The target is an acetylxylan esterase from Bacillota, or possibly one domain of it: MGIIVFLGDSITDAGRMTSDNPLGNGYVSEFAAYITEADPNWRVLNKGVDGNITEQIAGVLQRDCISYHPDYVSILVGINDVGLIVQADVPEQEKLYMLEDSIRAYHEMLFDLSRETTASVITLEPFIFPKCGKYHDWVPWQHKMSKNIRKLARNYSAHFVPLQKPLEEEIEKHGYDAVTTDGIHLTVLGQKILADIVRNAFKL

The starting design is an 80-residue minibinder: MTLSTSVNNVREFFRSLPYFRDRPRFRFRYERDGGRDRLILTLTGPGDPPTEVTIESDTDDERPLYFAMQEAREYLGLPF

The site spans helices and loops of the target. The binder's second strand lies against target E55, Q56 and L84, with its arginines reaching acidic side chains. Its third helix covers the target loops bearing R16 to T18 and V49 to G51, and its tail rests on target N80, L84 and Q87.

All structures and outcomes here are computed predictions, with no binding measured. Each mutant is compared with the parent sequence, the best design up to that point.

## Mutant 1: F26L+Y66I

F26L+Y66I is a poorer predicted binder than the starting design. In the parent, binder F26 rests against target L84, while binder Y66 lies across target M17, T18 and V49 and hydrogen-bonds to D50. The mutant cannot be placed reliably on the target. Both swaps replace a ring with a smaller aliphatic group, and either could be responsible.

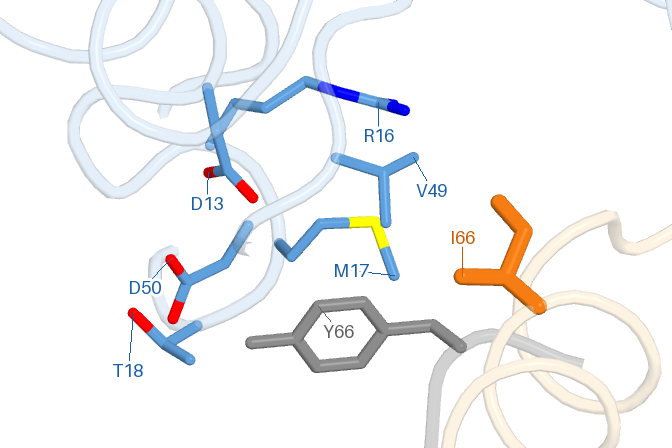
Y66I near target D13, R16, M17, T18, V49 and D50, with the old side chain gray, the new one orange and target residues blue. Throughout, dashed lines are the polar contacts of just the one model drawn; the description keeps to bonds found in a majority of the models.

## Mutant 2: L17H+R23A

L17H+R23A scores far above the starting design and becomes the parent sequence. Binder position 17 makes no lasting contact before or after, and A23 gives up the arginine's hydrogen bond to target Q87.

The binder shifts. Its P24 now meets target D89, forming a hydrogen bond between their backbones, and its R25 leans on target M98. Hydrogen bonds from binder Y66 to target D50 and from binder R73 to the target G51 backbone are lost. Removing the long arginine may let the loop settle closer, but neither swap is tested alone.

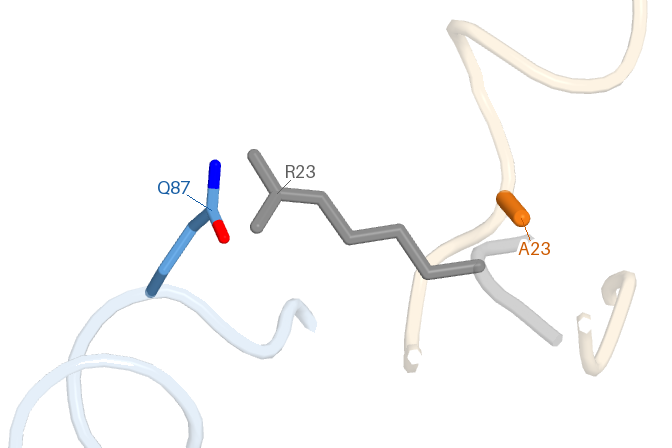
R23A beside target Q87.

## Mutant 3: R29Y+Y30N+E62Q

R29Y+Y30N+E62Q is predicted to be very damaging. In the parent, binder R29 contacts target E55, binder Y30 covers target Q56 and V60, and binder E62 forms salt bridges with target R16 and R63. The mutant has no dependable binding position. The lost ring at 30 and the lost charges at 29 and 62 are all plausible causes.

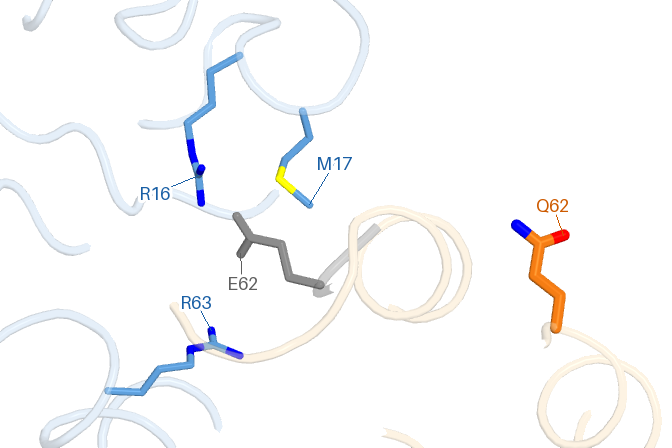
E62Q, overlaid on the parent's pose, with target R16, M17 and R63.

## Mutant 4: Y66I

Y66I alone is expected to reduce affinity sharply. The tyrosine spreads over target M17, T18, V49 and D50, and with isoleucine no clear complex emerges. A short, branched side chain probably cannot bridge these two target loops as a broad ring does.

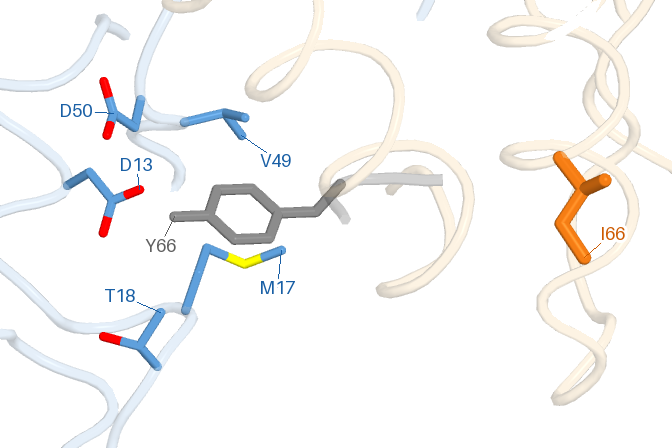
Y66I, overlaid on the parent's pose, with target D13, M17, T18, V49 and D50.

## Mutant 5: R27H

R27H scores far below the parent sequence. Arginine forms salt bridges with target E55 and D101, whereas histidine reaches only E55, touching it and forming a hydrogen bond. Binder P24 also loses its hold on target D89, and binder F28 leaves target L84. Histidine is shorter and mostly uncharged, so this acidic patch appears to need arginine's reach, its charge or both.

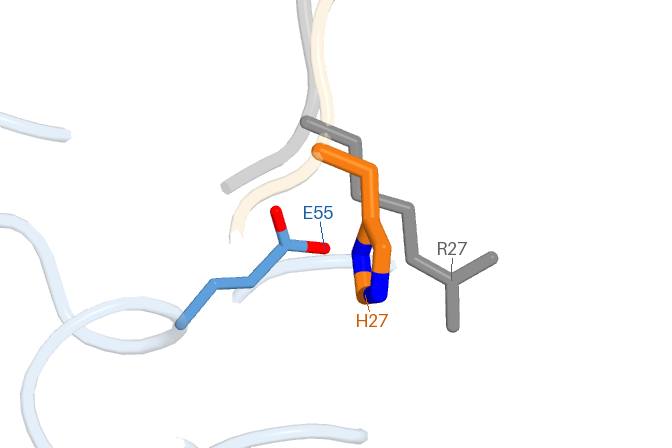
R27H beside target E55, with the parent laid onto the mutant's pose.

## Mutant 6: R27Y+F28I+P79Y

R27Y+F28I+P79Y is a much poorer predicted binder. None of the new side chains keeps a stable contact. The R27 salt bridges disappear, as does the packing of binder F28 against target I53, Q56 and L84, and of binder P79 against target G83, Q87 and W138.

The binder moves, bringing its F80 to target W138 but parting its P24 and R25 from target D89 and D101. The strand seems to lose its grip, though no single swap can be blamed.

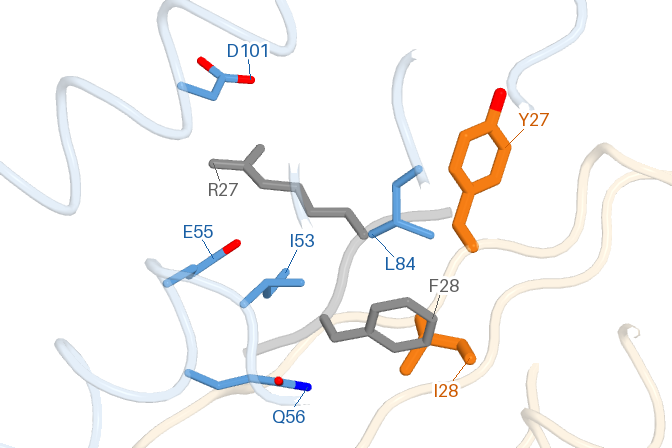
F28I and R27Y with target I53, E55, Q56, L84 and D101.

## Mutant 7: F67T+L78Q

F67T+L78Q is computed to be strongly unfavorable. In the parent, binder F67 only grazes target T18, while binder L78 makes a hydrophobic contact with target L84. The mutant's placement is uncertain. Polar glutamine may suit L84 poorly, or threonine, a weak helix former, may unsettle the binder's third helix.

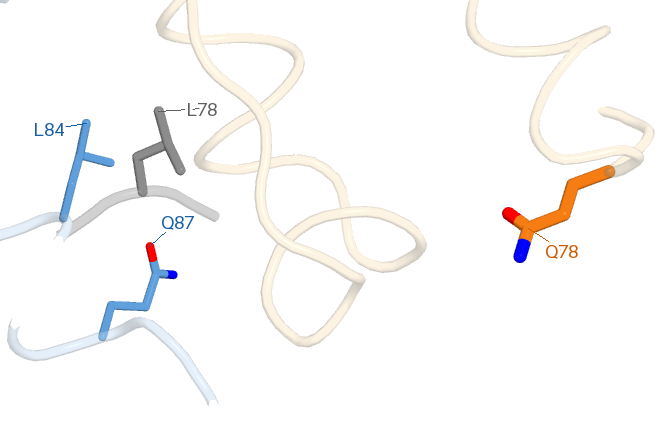
L78Q, overlaid on the parent's pose, with target L84 and Q87.

## Mutant 8: E62K

E62K is expected to reduce affinity greatly. The glutamate pairs with target R16 and R63 and touches M17, although it also lies near the acidic target D64. With lysine, no convincing arrangement is found. Repulsion from the arginines probably outweighs any attraction to D64.

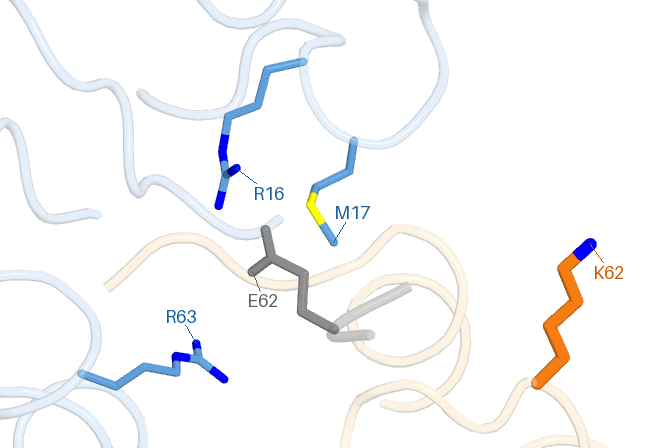
E62K, overlaid on the parent's pose, with target R16, M17 and R63.

## Mutant 9: F26L

F26L alone scores far below the parent. Phenylalanine only brushes target L84 and Q87, and leucine makes no persistent contact. Farther away, binder E62 loses its salt bridge to target R63, and binder R73 stops packing against target D50. The light local contacts do not explain so large an effect.

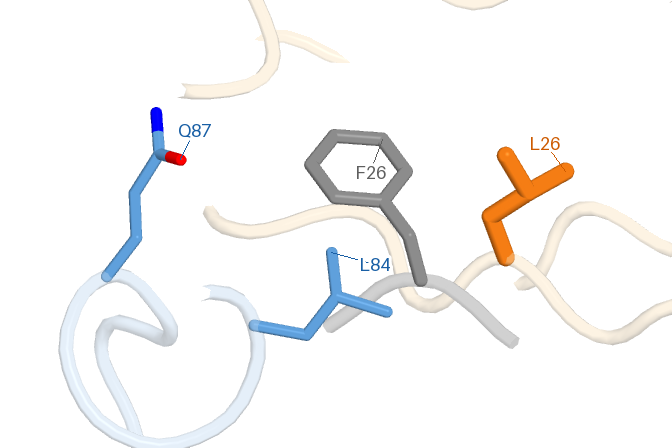
F26L beside target L84 and Q87.

## Mutant 10: P24V+F67L

P24V+F67L is predicted to be highly damaging. Binder P24 sits against target D89 and V90, with its backbone hydrogen-bonded to that of D89, whereas binder F67 hardly reaches target T18. The mutant finds no well-defined position. Proline's closer involvement makes its loss a likely cause, but F67L may contribute.

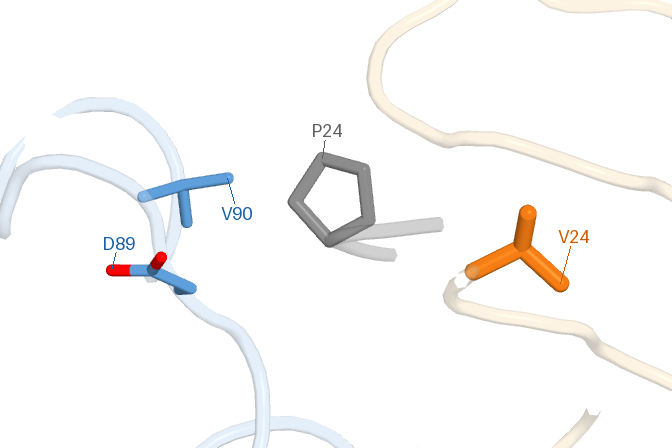
P24V, overlaid on the parent's pose, with target D89 and V90.

## Mutant 11: Y30R+P64A

Y30R+P64A is a far poorer predicted binder. In the parent, binder Y30 lies on target Q56 and V60, and binder P64 has no regular partner on the target. No trustworthy complex is obtained for the mutant. Arginine may be a poor substitute for a flat ring over V60, although removing the proline could also alter the binder's helix.

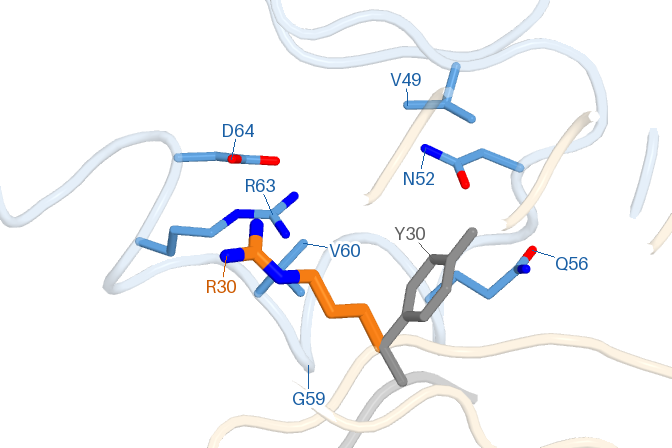
Y30R, overlaid on the parent's pose, with target V49, N52, Q56, G59, V60, R63 and D64.

## Mutant 12: R25L+E62Y

R25L+E62Y is computed to be very unfavorable. Binder R25 lies along target M98 and pairs with D101, while binder E62 pairs with target R16 and R63. Neither replacement can form a salt bridge, which may explain why the mutant's position is unresolved. The two effects cannot be separated.

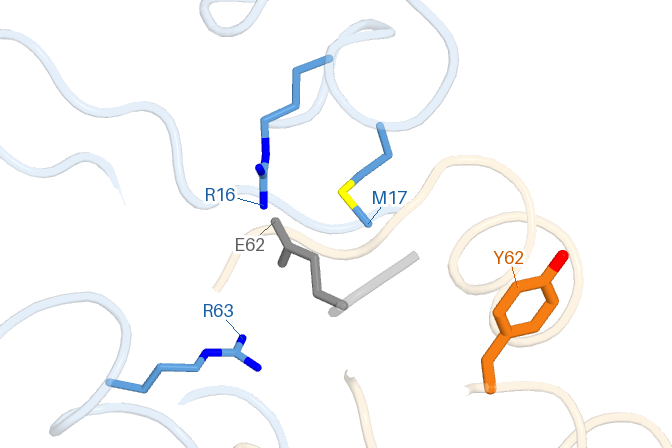
E62Y, overlaid on the parent's pose, with target R16, M17 and R63.

## Mutant 13: P24R

P24R is expected to reduce affinity substantially. Proline fits against target D89 and V90, but the arginine mutant has no reliable docking position, despite offering a charge opposite to that of D89. Proline's rigidity may hold the loop in shape for the backbone hydrogen bond, a reading that also fits the mutant containing P24V.

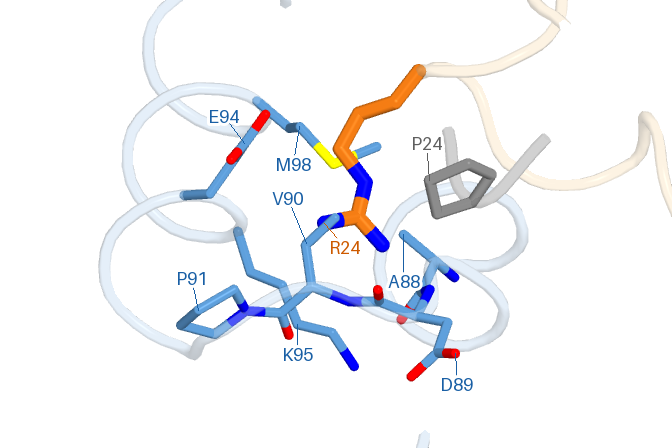
P24R, overlaid on the parent's pose, with target A88, D89, V90, P91, E94, K95 and M98.

## Mutant 14: P79D

P79D is predicted to be advantageous and joins the parent sequence. Proline touches target G83, Q87 and W138, whereas aspartate has no consistent contact. Elsewhere, binder M69 gains packing against target G51 and Q56, and binder F80 against target G83. Binder F28 leaves target I53 and L84, and binder R73 loses its hydrogen bond to the target D50 backbone. The benefit seems indirect, perhaps because a more flexible tail lets the helix settle differently.

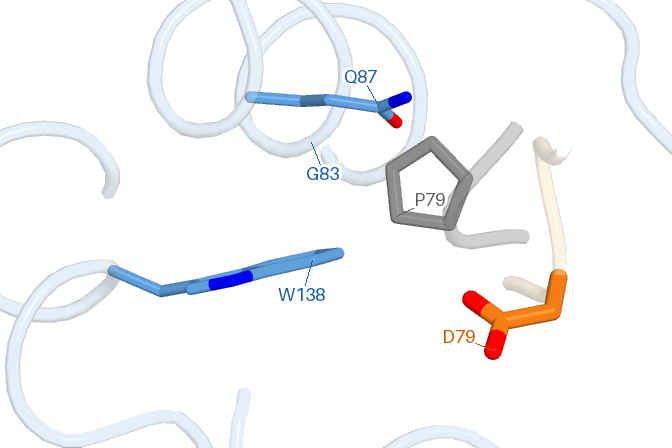
P79D with target G83, Q87 and W138.

## Mutant 15: D37T+R63K+M69Q

D37T+R63K+M69Q is a better predicted binder, and all three swaps are kept. Binder T37 hydrogen-bonds to target R63, replacing the aspartate's salt bridge. Binder K63 still touches target M17 but lacks the arginine's hydrogen bonds to the backbone of target M17 and S19. Where binder M69 rests on target G51 and Q56, Q69 hydrogen-bonds to target N52, Q56 and the D50 backbone.

Binder F28 also regains target L84, binder Y30 hydrogen-bonds to target N52, and binder R32 meets target V60, while binder E62 loses its bridge to target R63. Glutamine's amide plausibly suits this polar patch better than methionine does, but its contribution is not isolated.

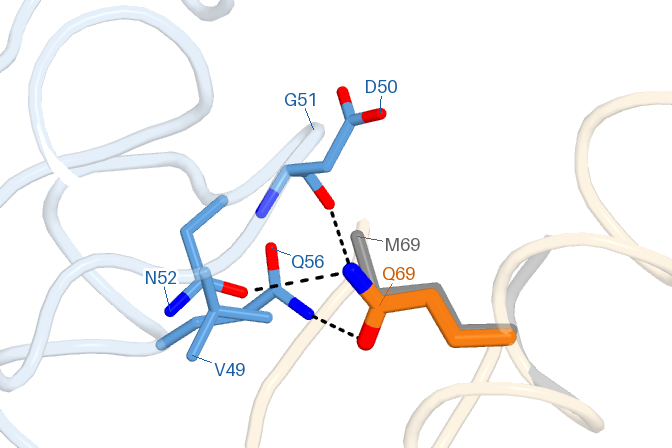
M69Q with target V49, D50, G51, N52 and Q56.

## What the target favors

The best design, L17H+R23A+D37T+R63K+M69Q+P79D, scores far above the start and has a confidently predicted interface: MTLSTSVNNVREFFRSHPYFRDAPRFRFRYERDGGRTRLILTLTGPGDPPTEVTIESDTDDEKPLYFAQQEAREYLGLDF

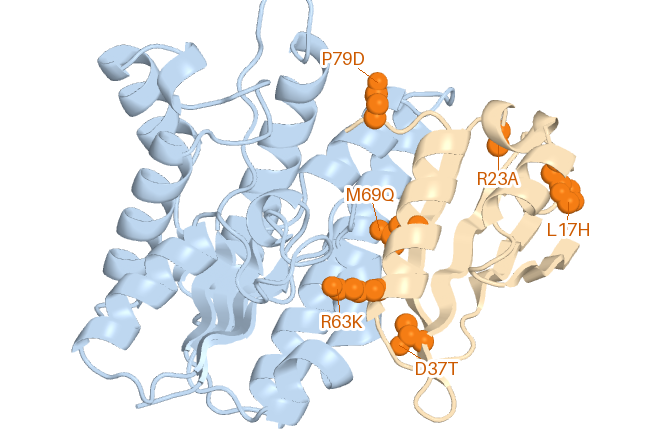
The final complex, with the target pale blue, the binder pale orange and side chains that differ from the start as orange spheres.

The predictions favor a binder that matches the target's charged patches and lays aromatic rings between them. Single swaps support proline at binder position 24 against target D89, phenylalanine at 26, arginine at 27 facing target E55, glutamate at 62 near target R16, and tyrosine at 66 across the target loops.

Combined swaps give less direct support to binder R25 beside target D101, rings at 28 and 30 around target Q56, and leucine at 78 against target L84. The same caution applies to a small residue at 23 and a hydrogen-bonding amide at 69. At binder position 79, aspartate is favored over proline even without a contact of its own.

The predictions argue against trading the binder's interface rings for smaller aliphatic groups, replacing R27 with a less basic residue, reversing the charge at 62 or giving up the proline at 24.